# Designing a minibinder against human ribonuclease H1

The target is the RNase H type-1 domain of human ribonuclease H1, which cleaves the RNA strand of RNA–DNA hybrids. The site is formed mainly by helices and loops, and mixes aromatic and polar side chains.

Target sequence: MGDFVVVYTDGCCSSNGRRRPRAGIGVYWGPGHPLNVGIRLPGRQTNQRAEIHAACKAIEQAKTQNINKLVLYTDSMFTINGITNWVQGWKKNGWKTSAGKEVINKEDFVALERLTQGMDIQWMHVPGHSGFIGNEEADRLAREGAK

Starting binder, 90 residues: MTEEEKAREFLERLKKEKKYAPDNKKFSEILERLEKSPKMLKFTFDNWEANFEPPFKETRKKGKLSPEEIAEIIAEVVEDLIEEYEQENQ

Predicted starting complex, target first:
Amino acid sequence: MGDFVVVYTDGCCSSNGRRRPRAGIGVYWGPGHPLNVGIRLPGRQTNQRAEIHAACKAIEQAKTQNINKLVLYTDSMFTINGITNWVQGWKKNGWKTSAGKEVINKEDFVALERLTQGMDIQWMHVPGHSGFIGNEEADRLAREGAK
Amino acid sequence: MTEEEKAREFLERLKKEKKYAPDNKKFSEILERLEKSPKMLKFTFDNWEANFEPPFKETRKKGKLSPEEIAEIIAEVVEDLIEEYEQENQ
Repeated sequence: MGDFVVVYTDGCCSSNGRRRPRAGIGVYWGPGHPLNVGIRLPGRQTNQRAEIHAACKAIEQAKTQNINKLVLYTDSMFTINGITNWVQGWKKNGWKTSAGKEVINKEDFVALERLTQGMDIQWMHVPGHSGFIGNEEADRLAREGAK
Repeated sequence: MTEEEKAREFLERLKKEKKYAPDNKKFSEILERLEKSPKMLKFTFDNWEANFEPPFKETRKKGKLSPEEIAEIIAEVVEDLIEEYEQENQ
């Protein structure tokens, strides 16, 4: 992959019993990297929104660094399959379900798809909680952001 | 077929999908929860049918994902729908 830069992303969301959920996103570029970040997910607090927006944040950061070739690791197959396959069909049908309502994550995937413009992204799945250090660091950052 | 029967049929389809991800403990927990709560199952099925049934049909038709990969995504989607149910019914 020549001059590709690697980044790990993770989202988390916890209801912690019956109280309101808190979600965070984490982006890990490597040990001590100044762009490593853990922040609170804005808006509705769900696991899938957190996963999608963690990828969004990583791509935003890559663009500010003039990085257009990215290997992006996530443990979210939902995010990967959504951006690489399902978005095409949703754009074609106006982002509508069979019942005529907007698909649940429309706004999130629209934001992600827009950010991928001009980028060469290799989407890589890493199993969650499996000991991959980059994913574990992204998870730690996400949990810090959710606080 | 009644809506309740369709939801139960959906649960049986999820059990079949789980066989492709035998070590996925989260999927096992999901199935147990859906088995025990007809209301949660109904909510999950309705939202699955509306939002994800067509995308998954297309994904299977393209043949680019393994049965295991599809099962993992299904588990992720269903887990999120269960969490939505819990937030609306807390």

Initially, helix 3 of the binder meets target F78, W86, W90 and I104, while helix 4 runs from target M77 and N81 past Q48 to R44 and P21. All structures and binding effects described here are computed, not measured. Each candidate is made from, and compared with, the working design, meaning the best so far.

## 1. E68A/I73V

On helix 4, binder E68 has no lasting target contact, and I73 rests against target M77, F78 and N81. Predicted binding is about the same, so the working design stays. The smaller V73 still reaches target M77 and F78, which suggests that touching N81 from here matters little.

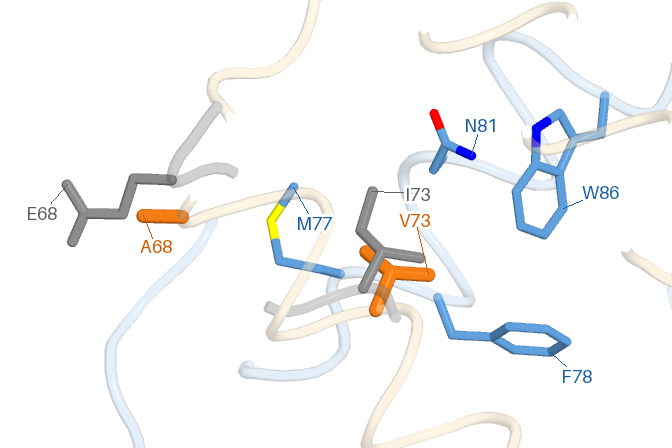
E68A/I73V with target M77, F78, N81 and W86; in close-ups, old side chains are gray, new ones orange and target residues blue. Throughout, dashed lines are the polar contacts of just the one model drawn; the text counts only contacts that most of the models share.

## 2. P55L

Binder P55, in helix 3, lies against target W86 and W90, and its backbone hydrogen-bonds to W86. Leucine is expected to enhance affinity and is carried forward. L55 touches both tryptophans without that hydrogen bond. Its larger aliphatic side chain probably covers the rings better, and it may also suit the helix better than proline.

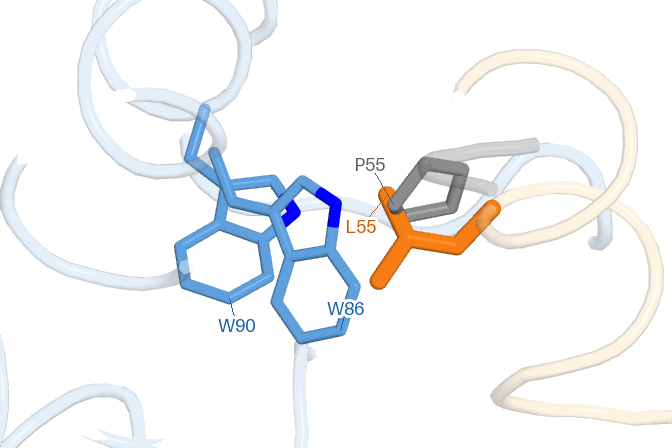
P55L beside target W86 and W90.

## 3. A50F/P54S

In helix 3, binder A50 grazes target K101, and P54 sits against target S98. This candidate is predicted to bind worse and is dropped. The binder shifts: F50 reaches target F78, W86 and W90, S54 makes no lasting contact, and L55 loses target W86. The added ring may compete with existing packing, although the serine could also be responsible.

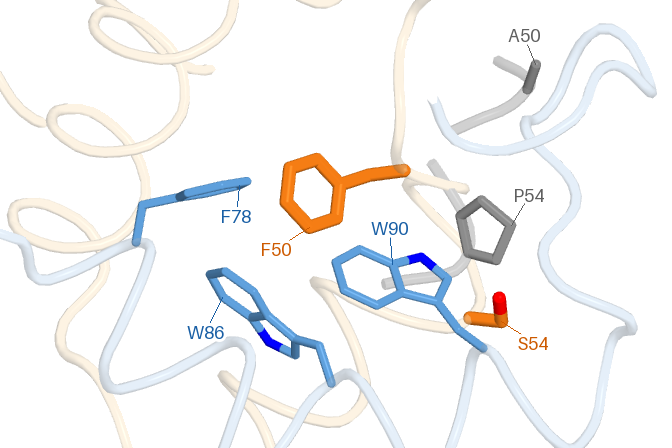
A50F/P54S with target F78, W86 and W90, the old binder overlaid on the new pose.

## 4. E83W

Binder E83, on helix 4, only brushes target C13 and N47. Tryptophan is predicted to impair binding, so glutamate stays. W83 lies against target C13 and P21, but binder I73 loses target F78, and binder N51 loses its packing with target I104. The bulky ring seems to unsettle the wider interface.

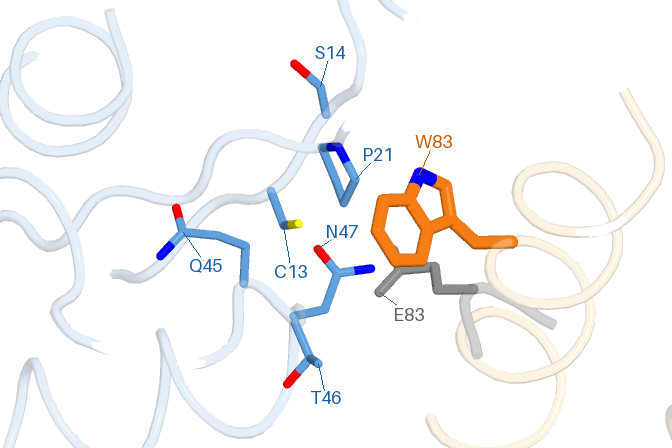
E83W near target C13, P21 and N47.

## 5. L55P/E76S/E84Q

Binder L55 covers target W86 and W90. On helix 4, E76 touches target S76 and M77 and hydrogen-bonds to the M77 and F78 backbone, while E84 forms a salt bridge with target R44. Predicted binding is weaker, and the changes are discarded.

In a shifted pose, P55 contacts only target W86, the new serine bonds to target Q48, and Q84 meets target I104. Undoing P55L probably explains part of the loss.

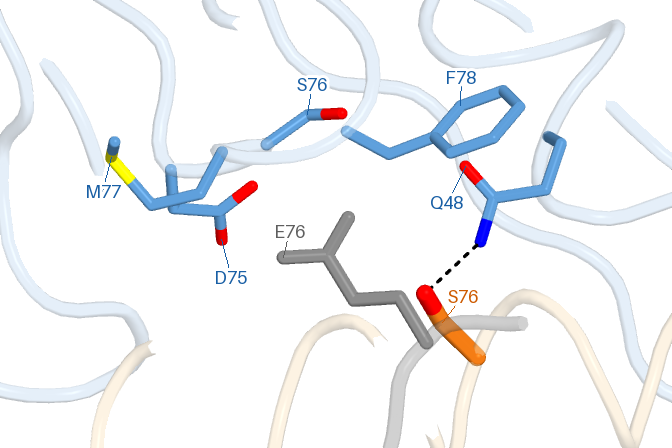
E76S with target Q48, M77 and F78.

## 6. F43Y/D46E/D80N

Binder F43 and D46, in helix 3, have no stable target contacts, and D80, in helix 4, leans on target Q48. Predicted binding is much stronger, and this becomes the working design.

Y43 and E46 still lack stable contacts, whereas N80 keeps target Q48 and adds a hydrogen bond to target N105. The pose shifts, bringing binder F52 to target W86 and binder K62 to target N85. An amide can both donate and accept hydrogen bonds, making D80N a plausible contributor, but its effect is not isolated.

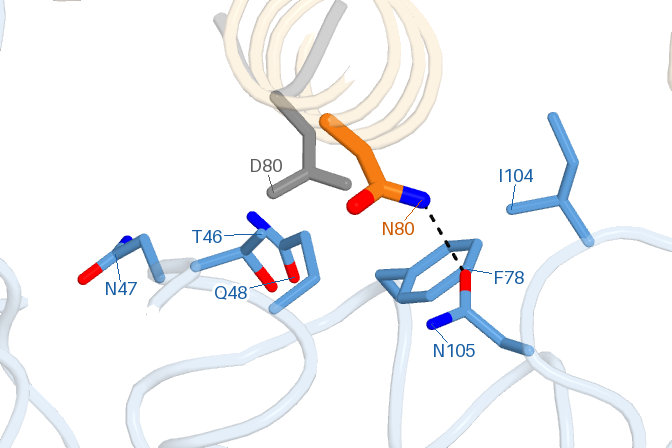
D80N among target N47, Q48 and N105.

## 7. N51I

Binder N51, in helix 3, touches target I104 and hydrogen-bonds to its backbone. The change is expected to reduce affinity and is not kept. I51 contacts target T97, K101 and I104, but its side chain cannot hydrogen-bond. Extra nonpolar contact apparently fails to replace the polar link to this loop.

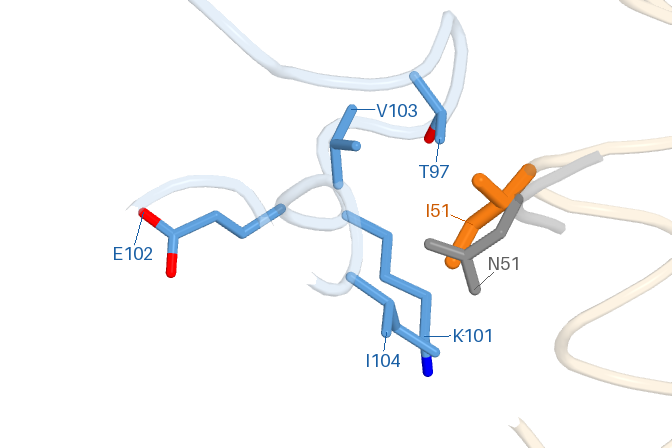
N51I against target T97, K101 and I104.

## 8. N51E/I73V

Binder N51 holds the target I104 backbone, and I73 now touches target M77 and N81. The pair is predicted to improve binding, and both changes are carried forward.

E51 preserves the backbone bond while lying along target T97, V103 and I104, and the backbone of binder A50 gains a bond to target S98. V73 meets target M77 and W86. Since the first candidate included I73V with little effect, the longer polar side chain at 51 is the likelier cause, though the background differs.

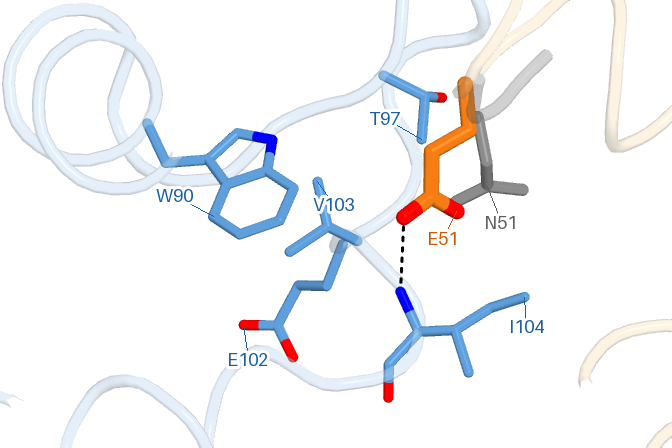
N51E alongside target T97, V103 and I104.

## 9. L55W/E84F

Binder L55 spans target W86 and W90, while E84 pairs with target R44 and touches I104. The candidate is predicted to bind worse and is set aside. W55 contacts target N81 and W86 but not W90, and F84 touches target R44 and I104 without a salt bridge. Binder F52 and F56 lose target F78 and W86 respectively, so crowding by the tryptophan is one possible cause.

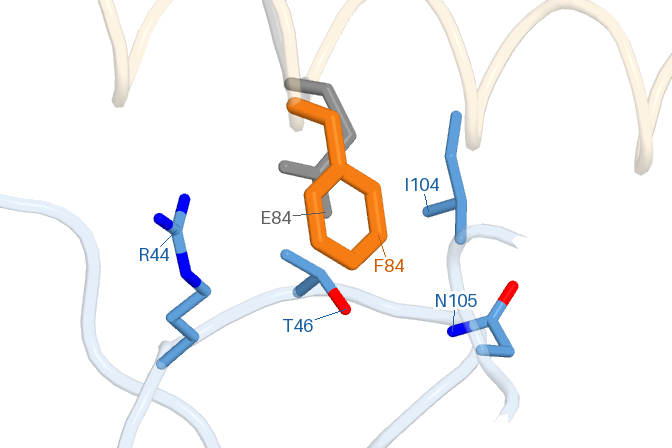
E84F near target R44 and I104.

## 10. E9L/S28H/E51V

Binder E9 and S28, in helices 1 and 2, have no lasting target contacts, while E51 lies along the target loop and bonds to the I104 backbone. Predicted binding is much weaker, so the working design stands. V51 touches target T97, K101 and I104 without that bond, and binder A50 loses its bonds to target S98. The resemblance to N51I points to position 51, though the other changes may contribute.

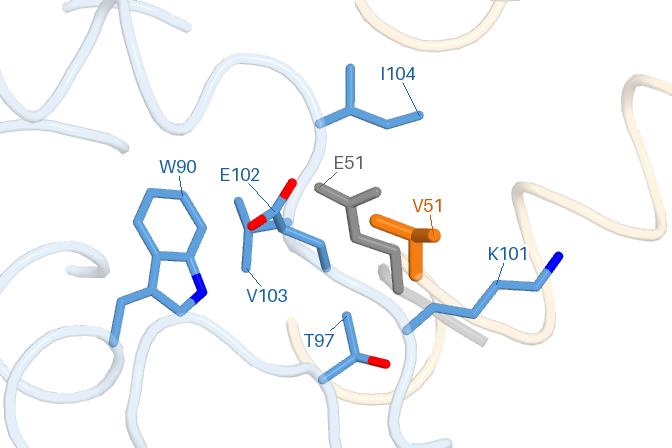
E51V with target T97, K101 and I104.

## 11. N80D/E83Q

Binder N80 touches target Q48 and bonds to N105. E83 now rests on target T46 and N47, hydrogen-bonding to both the side chain and backbone of N47. These changes are expected to reduce affinity sharply, and neither is kept.

Q83 retains the same contacts, while D80 trades target N105 for bonds to T46 and the Q48 backbone. Swapping acid and amide preserves net charge, so the placement of the charge appears to matter.

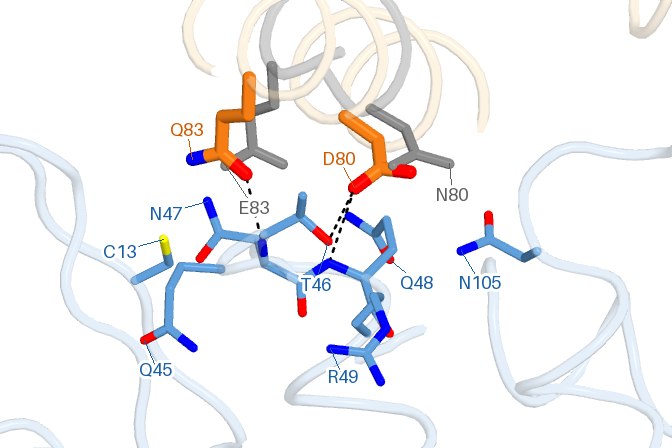
N80D/E83Q among target T46, N47, Q48 and N105.

## 12. T59W/L81V/E83L

Binder T59, in helix 3, hydrogen-bonds to target N85 and W86. In helix 4, L81 skims target I104 and E83 bonds to target N47. The candidate is predicted to bind far worse and is dropped.

W59 reaches target M77, N81 and W86, bonding to N81, and V81 remains marginal. L83 touches more of the target, including C13 and P21, but cannot bond to N47. Lost polar pairing and disturbed packing around the target tryptophans may both count.

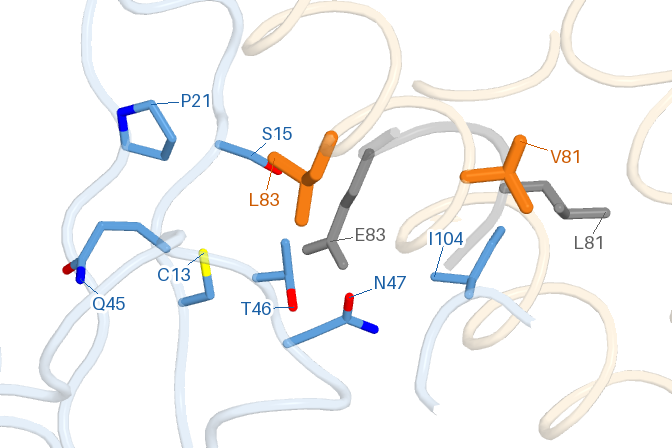
L81V/E83L with target C13, P21, N47 and I104.

## 13. E51V/E83Q

Binder E51 and E83 hydrogen-bond to target I104 and N47 respectively. Replacing both is predicted to impair binding severely, so they stay. V51 touches only target T97, and binder A50 again loses target S98. Q83 spreads to target C13 and S15 and holds the N47 backbone, but loses the side-chain bond. Two polar anchors seem to weaken together.

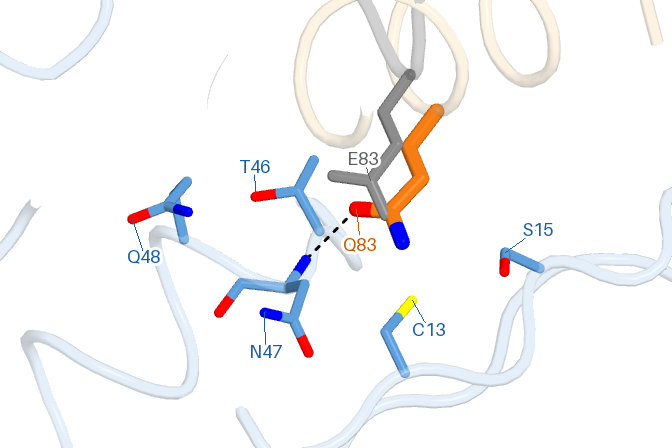
E83Q beside target C13, S15, T46 and N47.

## 14. E72N

Binder E72, on helix 4, lies against target M77 and hydrogen-bonds to target H125. With asparagine, predicted binding is much weaker, and the change is discarded. N72 has no lasting target contact, and binder E79 and Q87 lose bonds to target N47 and Q45 respectively. The shorter, neutral side chain probably cannot reach the histidine, loosening the helix further along.

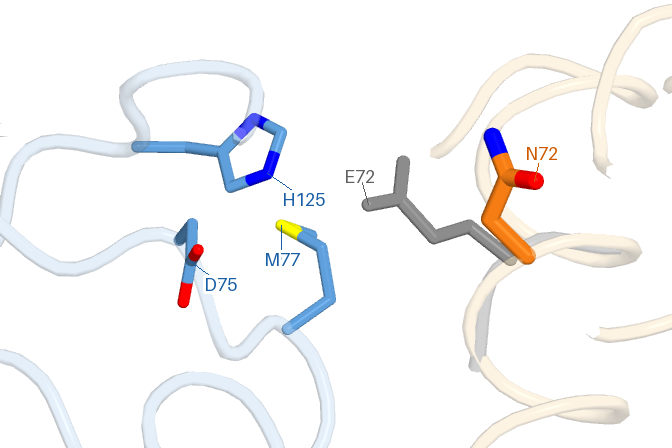
E72N near target D75, M77 and H125.

## 15. Y43F/E51N/E83Q

Binder Y43 has no stable target contact, while E51 holds the target I104 backbone and E83 holds target N47. A large reduction in affinity is expected, and the working design is retained. F43 also lacks contact, N51 touches target T97 and I104 without the backbone bond, and Q83 again loses the bond to the target N47 side chain. Amides appear to be poor substitutes for at least one of these glutamates.

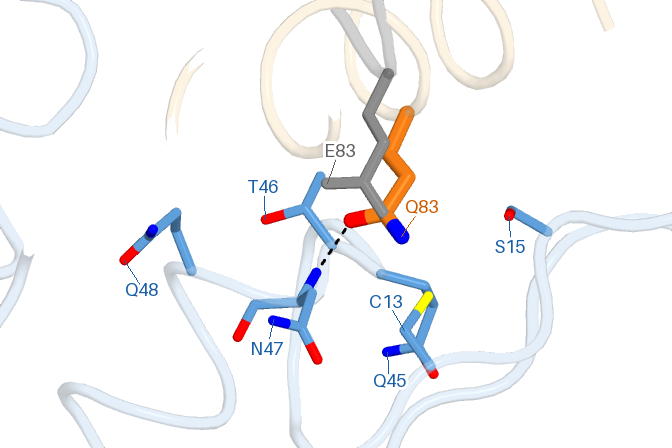
E83Q with target C13, S15, T46 and N47.

## 16. T59L/E76Q/E84I

Binder T59 bonds to target N85 and W86, E76 bonds to the target M77 and F78 backbone, and E84 pairs with target R44. Predicted binding is essentially unchanged, and the working design stays.

L59 makes only glancing contact, Q76 keeps the backbone bonds and adds one to target D75, and I84 touches target I104. Binder E88 takes over the salt bridge to target R44, which may help explain the tolerance.

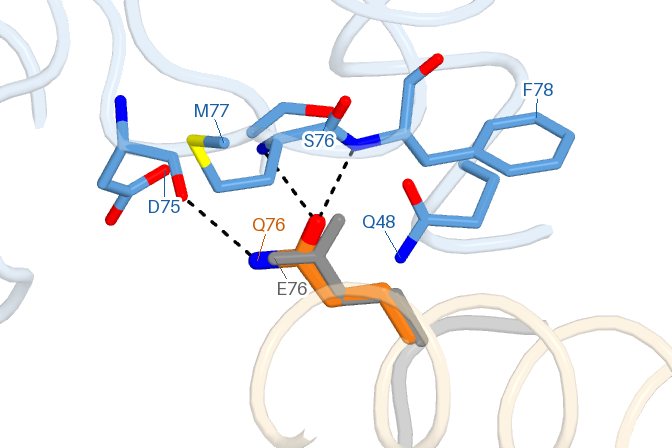
E76Q against target D75, S76, M77 and F78.

## The final design and what the target wants

The best design is candidate 8, which carries F43Y/D46E/N51E/P55L/I73V/D80N and is predicted to bind far better than the start.

Final sequence: MTEEEKAREFLERLKKEKKYAPDNKKFSEILERLEKSPKMLKYTFENWEAEFEPLFKETRKKGKLSPEEIAEVIAEVVENLIEEYEQENQ

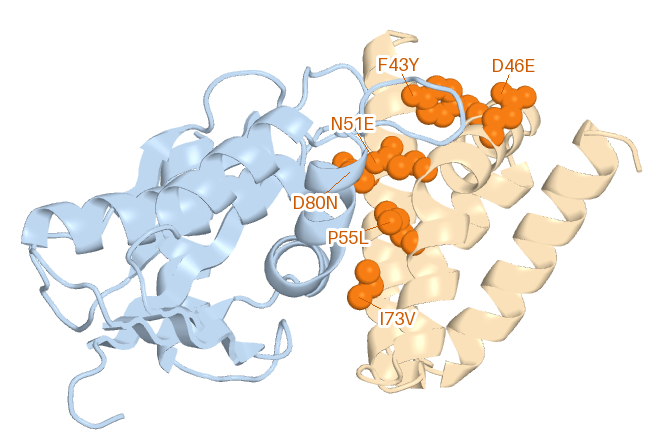
The final complex, with the target pale blue, the binder pale orange and side chains that differ from the start as orange spheres.

The predictions favor a hydrophobic center, with binder F52, L55, F56, V73 and V77 covering target M77, F78, W86 and W90. Leucine is preferred to proline at 55, and valine suffices at 73.

Around this center, they favor precisely placed polar side chains on the binder: glutamate at 51 for the target I104 backbone, glutamate at 72 for target H125, asparagine at 80 for target N105, and glutamate at 83 for target N47. Single changes support the importance of 51, 72 and 83, whereas the evidence for 80 comes only from combinations. Binder positions 59, 76 and 84 look more tolerant, at least in a combination that preserves the backbone bonds at 76 and a partner for target R44.

The predictions argue against nonpolar residues at binder 51 or 83 and a short amide at 72. Candidates with large aromatics at 50, 55 or 59 also fare worse, though always alongside other changes. On this surface, added contact tends not to pay when it displaces existing packing or a well-placed hydrogen bond.